Side-chain swaps in a nanobody against a DUF2191 protein

A loop methionine, two places along from an aspartate on a strand, is the landmark of the site considered here, which also takes in a helix and the N-terminal tail. The target is a DUF2191 domain-containing protein from Bdellovibrionota, and the binder is a nanobody (VHH). All structures and binding effects described here are computed predictions, not measurements.

Target sequence: MQDHIPPQPANSFRITLDLMRAERRLDAILLQAIKAQSENLTLREISRTAFKELFASGKIQIKGQNATPSSGLARGITYVDILGFKQK

Starting nanobody: EVQLVESGGRLVRTGGSLRLSCAASGFTVSDYRMGWFRQAPGKEREVVAAIGALIGATWHADSVKGRFTISRDNAKNTVYLQMNSLKPEDTAVYYCAAWRLRYIHSGTPDYWGQGTQVTVSS

Co-folded model of the target and the binder:
């Protein structure tokens, strides 16, 4: 079984996506998760424009690789790192 | 201190309905995967339903699908199990459980409630 959780980058906030089915678009799912979490309230209030800029500037990463808004997501656990926000 | 407290278990007749509640303290339920397990006498504890962290996607075991519904009320920090069309084979102690997301690959919940007894009579 996977015991290894990917290293979290410095100065990032990790969203753990806990999916019961595959999803077609990372951007839609990630925004929902950002709005649902209560750990970083500044991030929760992100505008749609600023959210799109996070993707465009490479601030959204999965396993250390830049993610795209249209990335599909498999069922299960995906760790998404948002650079420029602190984990509390 | 993390605490999960189940309530609502009682004796009901076959075909009846019952709602179980799991009040959580010490953490925010929407940040955790939450689930309901049950254990009948002489049997292993089994998962019956789960609700995912944040977005709250739900899953139900085949044996209860269409009859049981897990839900979450974030304002009350509480998870529910609505049980309809109850059968004698649903008789069990029902447990609320939570998984820490950063350790979820182990498969085993990190926190458990004390359980609430549900008995379904014919």
């Amino acid at each position: 079984m996977q015991d290894h959780i990917p290293p979290q980058p410095a100065n990032s906030f990790r969203i753990t996506l806990d999916l019961m089915r595959a999803e077609r678009r990372l951007d839609a799912i990630l925004l929902q998760a950002i709005k649902a979490q209560s750990e970083n309230l500044t991030l929760r209030e992100i505008s749609r424009t600023a959210f799109k800029e996070l993707f465009a500037s490479g601030k959204i990463q999965i396993k250390g690789q830049n993610a795209t808004p249209s990335s599909g997501l498999a069922r299960g656990i995906t760790y998404v790192d948002i650079l420029g926000f602190k984990q509390k | 201190e993390v605490q999960l407290v189940e309530s609502g278990g009682r004796l009901v007749r076959t075909g009846g309905s019952l709602r179980l509640s799991c009040a959580a303290s010490g953490f925010t339920v929407s940040d955790y995967r939450m689930g309901w397990f049950r254990q009948a006498p002489g049997k292993e504890r089994e998962v019956v339903a789960a609700i995912g962290a944040l977005i709250g996607a739900t899953w139900h075991a085949d044996s209860v699908k269409g009859r049981f519904t897990i839900s979450r009320d974030n304002a009350k920090n509480t998870v529910y199990l609505q049980m309809n069309s109850l059968k004698p084979e649903d008789t069990a102690v029902y447990y609320c459980a939570a998984w820490r997301l950063r350790y979820i690959h182990s498969g085993t919940p990190d926190y458990w409630g004390q359980g609430t007894q549900v008995t379904v009579s014919s």

Residues are numbered sequentially along each chain, without an antibody scheme. Every swap is in the nanobody, and each mutant is built on the best design so far and compared with it. The model cannot place the starting design on the target with confidence, so its contacts are unknown.

Q: What happens with tryptophan in place of Ile55 in CDR2 and asparagine in place of Arg102 in CDR3?

A: The mutant scores below the start. One swap adds bulk and the other removes a positive charge, but without a reliable pose neither can be blamed.

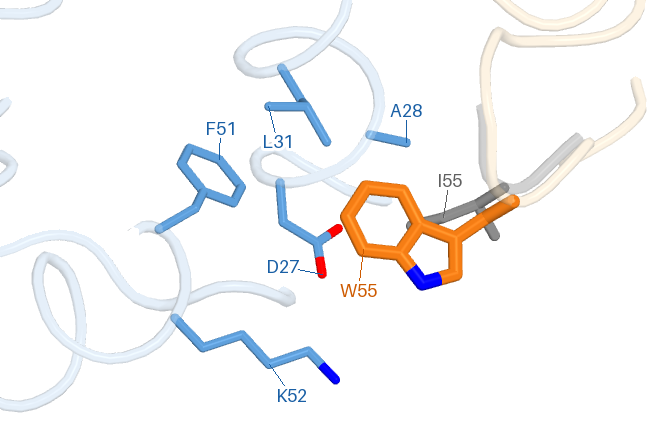
Tryptophan in place of Ile55, overlaid near target Leu31, Phe51 and Lys52, with the old side chain gray, the new one orange and target residues blue. Here and below, any dashes link polar atoms that lie close in one sampled model; a bond that most other predictions lack is treated as absent in the text.

Q: How about isoleucine in place of Gly52 in CDR2, with histidine in place of Leu101 in CDR3?

A: Predicted binding is reduced. A branched side chain restricts a backbone that glycine leaves free, and histidine is more polar than leucine, but the placement is too uncertain to show which matters.

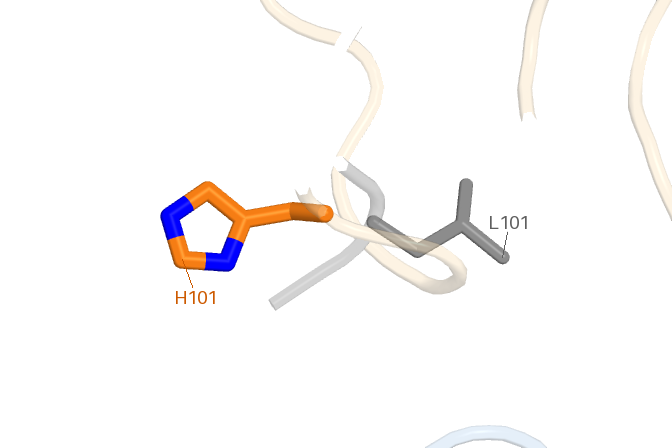
Histidine in place of Leu101, overlaid, with no target residue near enough to draw.

Q: What does proline in place of Ile55 do alone?

A: It ranks worse than the start. Proline removes a backbone NH and constrains the loop, which may not suit CDR2, though there are no dependable contacts to support this.

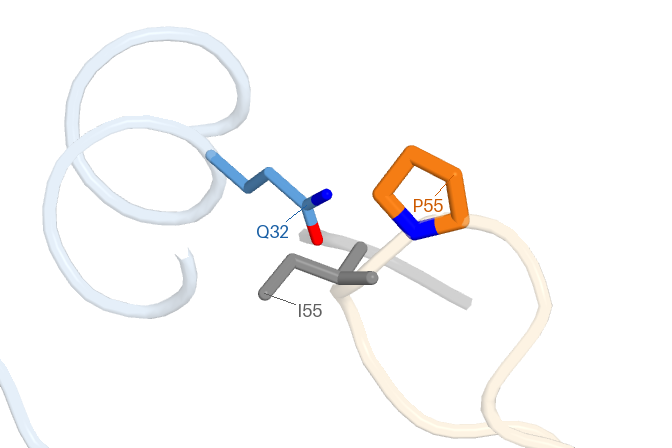
Proline in place of Ile55, overlaid near target Gln32.

Q: What comes of aspartate in place of Leu54 in CDR2, plus valine in place of Leu101?

A: This is a poorer predicted binder. Both swaps take away hydrophobic surface, a possible cause, although the pose remains unsettled.

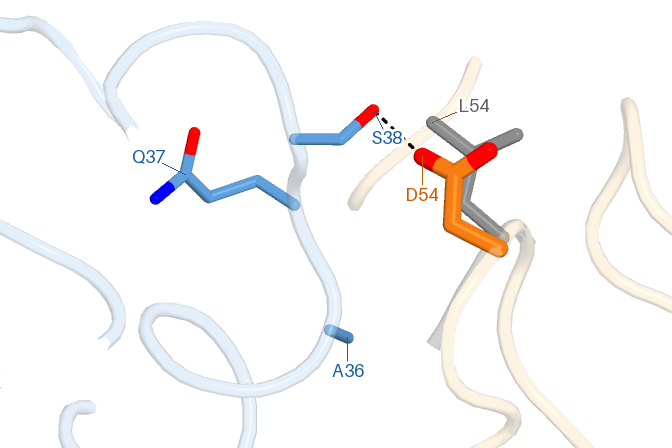
Aspartate in place of Leu54, overlaid near target Ala36, Gln37 and Ser38.

Q: And tryptophan in place of Arg102?

A: The mutant ranks worse, leaving the start as the best design so far. A flexible, charged side chain becomes a large aromatic one, with no trustworthy pose to explain the cost.

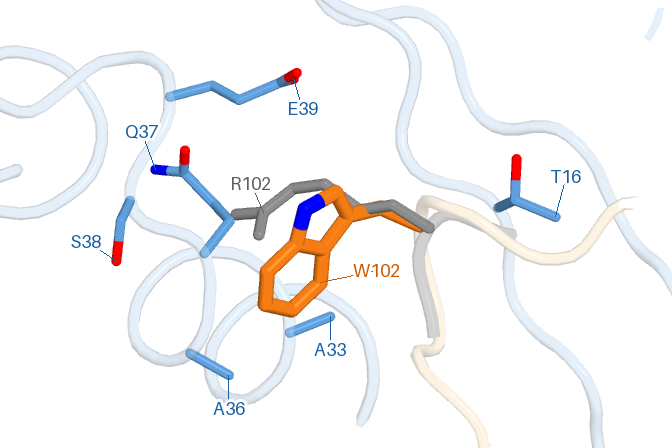
Tryptophan in place of Arg102, overlaid near target Thr16, Ala33, Ala36 and Gln37.

Q: What is the effect of proline in place of Ile104 in CDR3?

A: Predicted binding is improved, and Pro104 is carried forward. The nanobody now has a pose clear enough to read, yet the proline makes no consistent contact with the target. It may act indirectly, by limiting the shapes CDR3 can take.

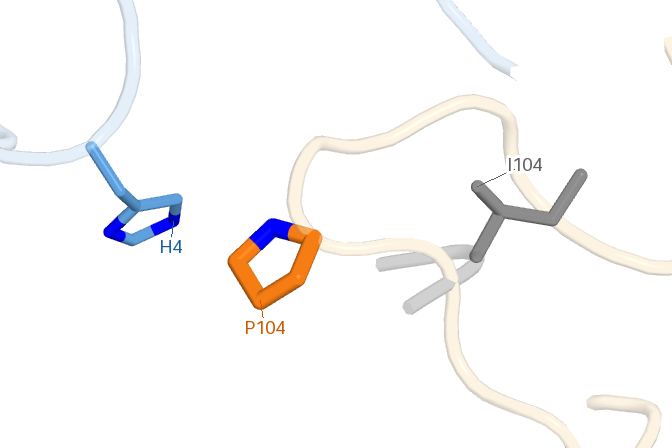
Proline in place of Ile104, overlaid near target His4.

Q: What about glutamate in place of Gly52 and phenylalanine in place of Tyr103 in CDR3? The glycine grazes target Asp18 and Met20, and the tyrosine grazes target Ile5 and Tyr79.

A: The mutant scores far below the best design so far and can no longer be placed reliably. Glutamate could crowd the site and repel target Asp18, while phenylalanine lacks the tyrosine hydroxyl. The two effects are not separated.

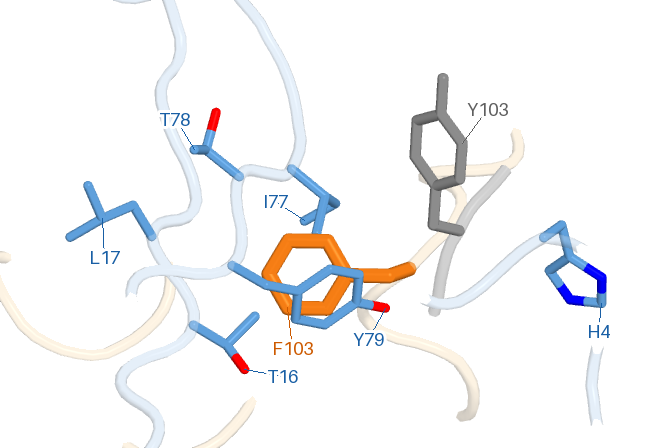
Phenylalanine in place of Tyr103, overlaid near target His4, Ile77 and Tyr79.

Q: How does CDR2 respond to glutamine in place of Ile51 and leucine in place of Ala53? The isoleucine brushes target Met20, and the alanine's backbone hydrogen-bonds to target Asp18.

A: By the model, this mutant is far less likely to bind, and its pose is uncertain. Either a polar group at 51 or extra bulk at 53 might disturb the backbone that meets the aspartate.

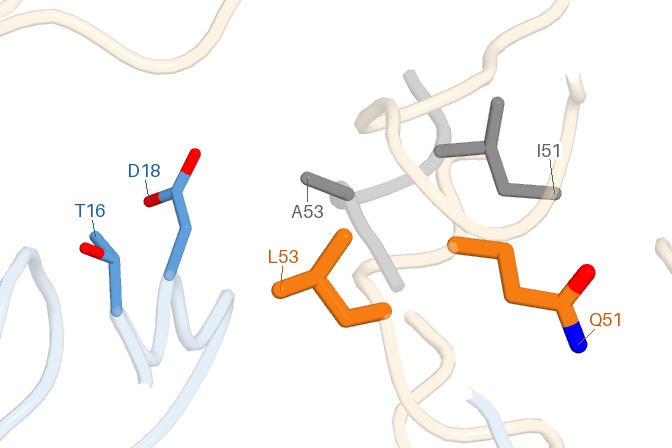
Leucine in place of Ala53 and glutamine in place of Ile51, with target Thr16 and Asp18.

Q: What follows from aspartate in place of Leu54 together with tryptophan in place of Arg102? The leucine rests against target Ala33, Ala36 and Gln37, while the arginine only skims target Tyr79.

A: Predicted binding is greatly reduced, and no clear pose remains. The two helix alanines offer a carboxylate no side-chain partner, so burying it there is probably costly. The tryptophan may contribute, since it also ranks worse alone in the starting design.

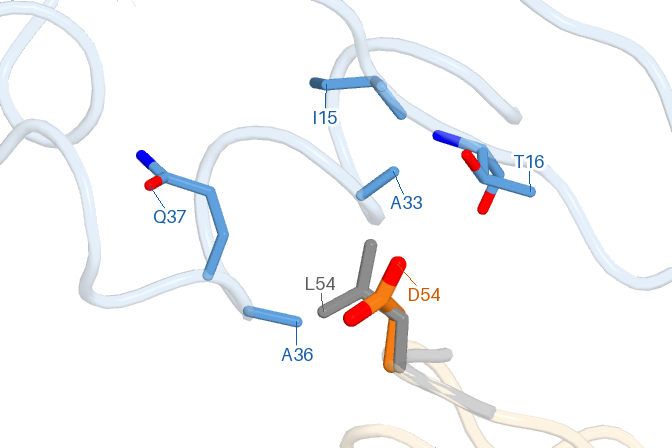
Aspartate in place of Leu54, overlaid near target Ala33, Ala36 and Gln37.

Q: What do isoleucine in place of Ala50 and threonine in place of Ala57 do? Both CDR2 alanines meet target Met20, Ala50 only faintly.

A: They give a better predicted binder, and both are kept. Ile50 packs against target Met20, while Thr57 hydrogen-bonds to that methionine's backbone and lies against both it and target Arg21. Leu101 loses its contact with target Thr16. A closer fit around the methionine plausibly outweighs that loss, though neither swap can take the credit alone.

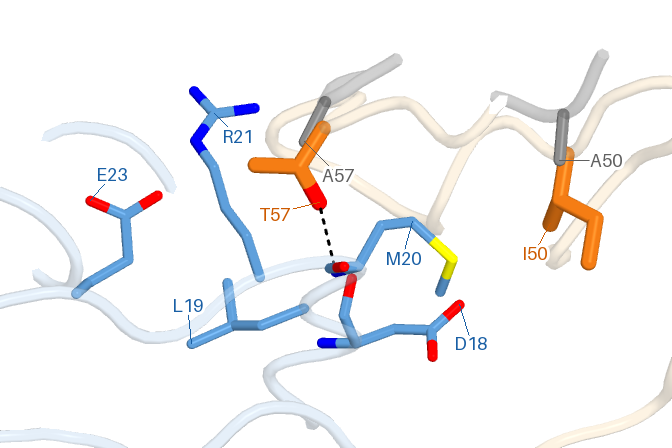
Threonine in place of Ala57 and isoleucine in place of Ala50, with target Asp18, Met20 and Arg21.

Q: What about methionine in place of Gly52, which lies just within reach of target Asp18 and Met20?

A: The mutant ranks worse. Met52 presses on both residues, and Leu101 and Pro104 pick up target Thr16 and Ile5, respectively. However, the nanobody's Arg33 and Ile50 lose their packing against target Met20, Thr57 loses its hydrogen bond there, and nanobody Asp31 comes near the like charge of target Glu39. A side chain at 52 seems to gain contacts by displacing more useful ones.

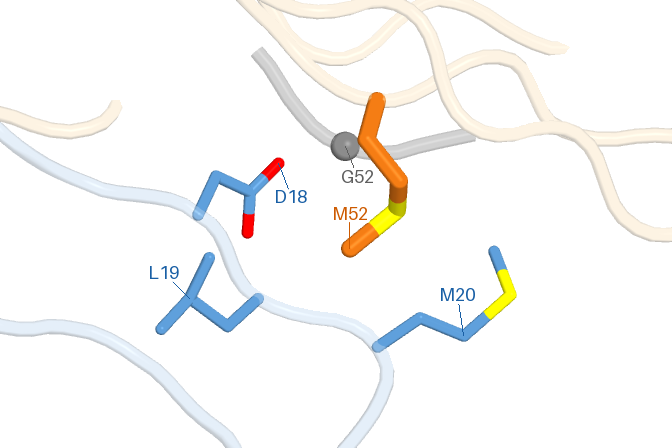
Methionine in place of Gly52, with target Asp18, Leu19 and Met20.

Q: How do valine in place of Leu54 and lysine in place of Leu101 fare? Here Leu54 sits against target Ala36 and Gln37, and Leu101 against target Asp18.

A: The pair scores far below the best design so far. Val54 meets only target Ala33, Lys101 finds no lasting partner, and nanobody Arg33 loses its packing against target Asp18. Valine may be too short for the helix patch, and a positive charge near the aspartate evidently does not guarantee a salt bridge.

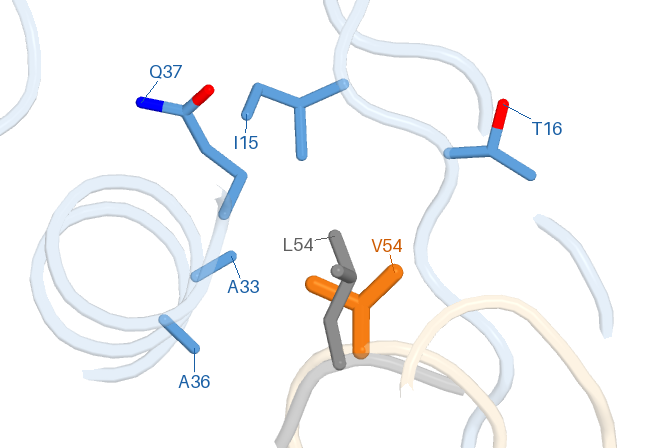
Valine in place of Leu54, with target Ala33, Ala36 and Gln37.

Q: What happens with tyrosine in place of Arg33 in CDR1 and glutamate in place of His105 in CDR3? The arginine lies against target Asp18 and Met20 and forms a salt bridge with the aspartate. The histidine's backbone hydrogen-bonds to target Asp3.

A: This is a much poorer predicted binder, with no dependable pose. Tyrosine cannot replace the salt bridge, a likely cause, although glutamate near target Asp3 could add repulsion.

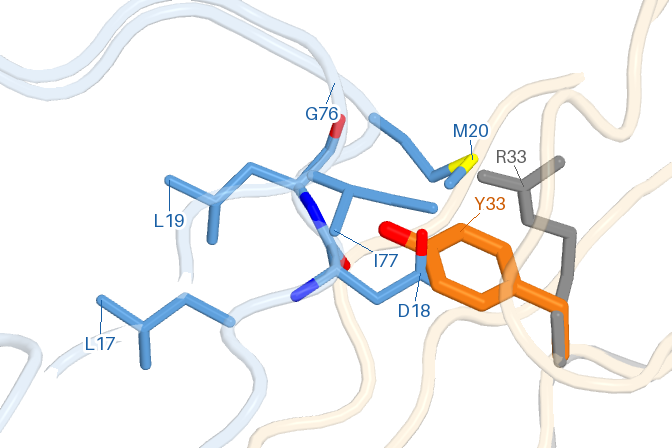
Tyrosine in place of Arg33, overlaid near target Asp18, Met20 and Ile77.

Q: And arginine in place of Gly52, with leucine in place of Tyr103? The glycine lightly touches target Asp18 and Met20, as the tyrosine does target Asp3 and Ile5.

A: The mutant ranks far worse, and the model cannot settle its position. Arginine complements the aspartate in charge but probably lacks room. Losing the aromatic ring at 103 may also count.

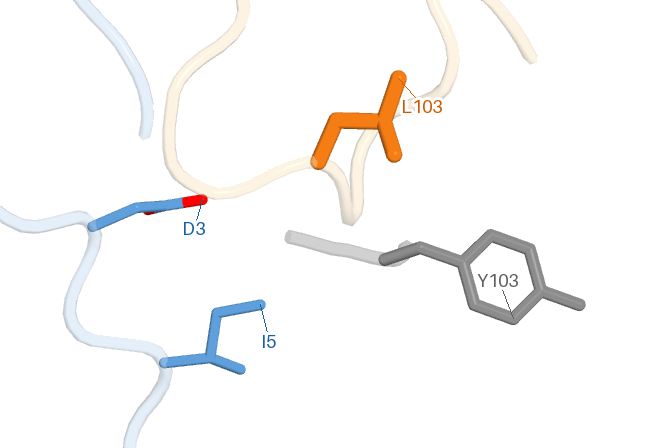
Leucine in place of Tyr103, overlaid near target Asp3 and Ile5.

Q: What comes of phenylalanine in place of His105 and glutamate in place of Gly107, both in CDR3? His105 has its backbone hydrogen bond to target Asp3, while Gly107 has no regular target contact.

A: The model rates this mutant more likely to bind, and both swaps are carried forward. Phe105 trades the hydrogen bond for packing against target Ile77, a hydrophobic strand residue that suits a nonpolar ring. Glu107 makes no steady contact, but an indirect contribution cannot be excluded.

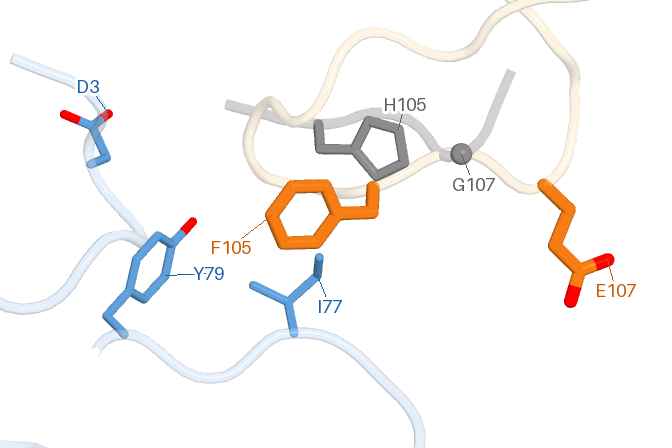
Phenylalanine in place of His105 and glutamate in place of Gly107, with target Asp3, Ile77 and Tyr79.

Q: What about methionine in place of Ile55 and asparagine in place of Arg102? The isoleucine lies along the target helix at Ile29, Gln32 and Ala33, and the arginine now has no stable target partner.

A: Predicted binding is sharply reduced. The pose shifts: Met55 keeps target Gln32 and Ala33 but loses Ile29, Asn102 grazes target Ile5, and Thr57 no longer packs against target Arg21. Branched isoleucine may fit the helix better, though the loss of Arg102 could matter too.

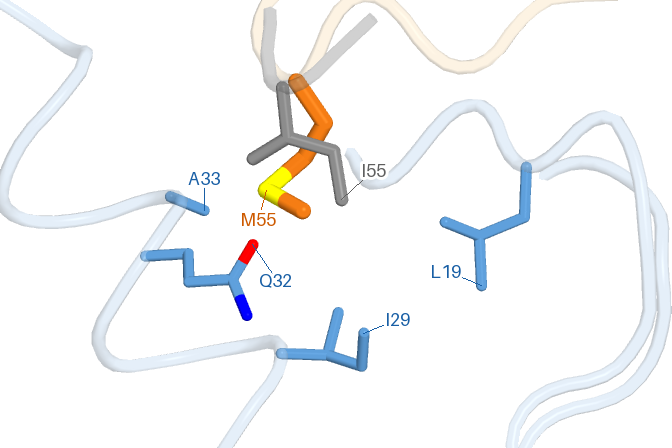
Methionine in place of Ile55, with target Leu19, Ile29, Gln32 and Ala33.

Q: What does lysine in place of Thr57 do? At this stage the threonine hydrogen-bonds to the backbone of target Asp18 and Met20 and leans on target Arg21.

A: The mutant scores below the best design so far. Lys57 makes only glancing contacts with target Leu19, Met20, Glu23, Ile29 and Gln32. The lost hydrogen bonds are the likely reason, as a long, flexible amine is a poor substitute for a hydroxyl held close to the backbone.

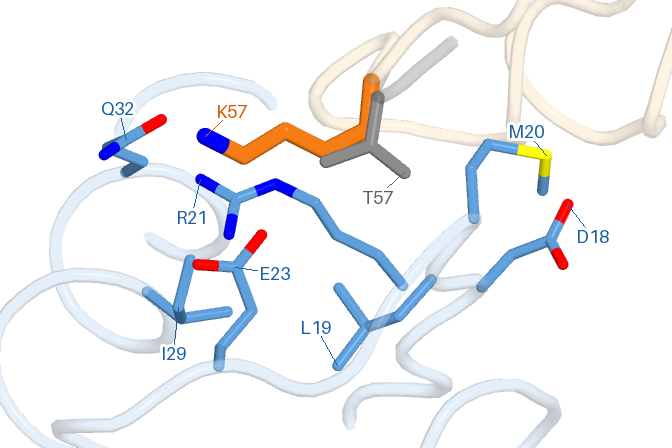
Lysine in place of Thr57, with target Asp18, Met20, Arg21 and Glu23.

Q: How do isoleucine in place of Leu54 and leucine in place of Tyr103 compare? Leu54 covers target Ala33, Ala36 and Gln37, and Tyr103 now rests on His4 and Ile5 in the target's tail.

A: Together they rank far worse. Ile54 retains only target Ala33, and Leu103 only target Ile5. Both new side chains are hydrophobic, which suggests that shape and reach matter at one or both positions.

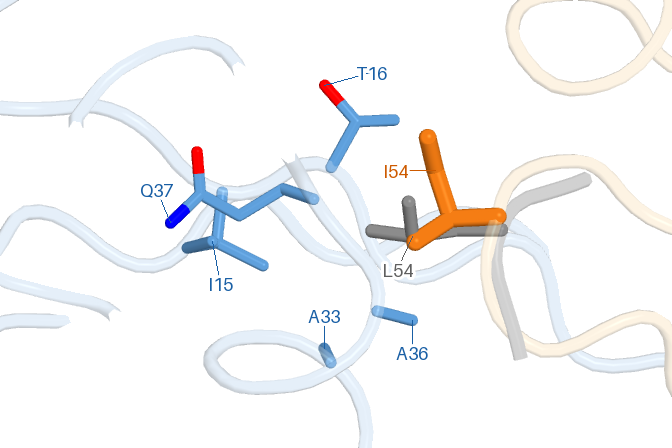
Isoleucine in place of Leu54, with target Ala33, Ala36 and Gln37.

Q: What is the effect of valine in place of Gly52 and tyrosine in place of Leu54? The glycine still skims target Asp18 and Met20, and the leucine still covers target Ala33, Ala36 and Gln37.

A: The result is a far poorer predicted binder without a reliable pose. Both swaps enlarge CDR2 where it already meets the target, so crowding is a reasonable guess.

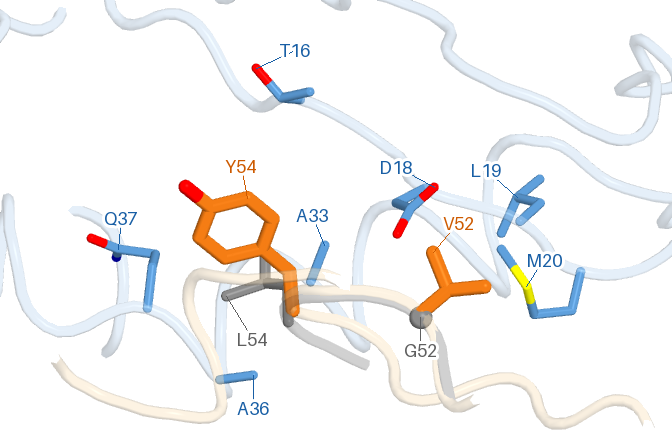
Tyrosine in place of Leu54 and valine in place of Gly52, overlaid near target Asp18, Met20, Ala33 and Gln37.

The best design overall carries Ile50, Thr57, Pro104, Phe105 and Glu107. It ranks far better than the start, and its predicted interface is moderately confident.

Final nanobody: EVQLVESGGRLVRTGGSLRLSCAASGFTVSDYRMGWFRQAPGKEREVVAIIGALIGTTWHADSVKGRFTISRDNAKNTVYLQMNSLKPEDTAVYYCAAWRLRYPFSETPDYWGQGTQVTVSS

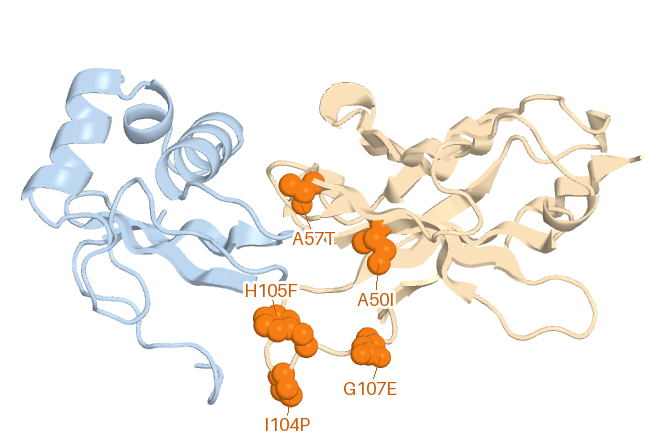
The whole final complex, with the target pale blue, the nanobody pale orange and the side chains that differ from the start as orange spheres.

The predictions favor a binder centered on target Asp18 and Met20. The aspartate takes a salt bridge from nanobody Arg33, a backbone hydrogen bond from Ala53 and packing from Leu101. The methionine is met by nanobody Arg33, Ile50 and Trp59, while a short hydroxyl side chain at 57 bonds to the target backbone. Nearby, they favor leucine at 54 and isoleucine at 55 against the target helix, tyrosine at 103 on the target's tail, and phenylalanine at 105 on target Ile77. Proline at 104 is favored without a steady contact.

They disfavor added bulk at Gly52, lysine at 57, and proline at 55. Mutants that replace Arg33, Leu54, Leu101 or Tyr103 also rank worse, even with similar side chains, though that evidence comes from paired swaps. Every mutant that replaces Arg102 ranks worse as well, so a residue with little modelled contact is not necessarily free to change.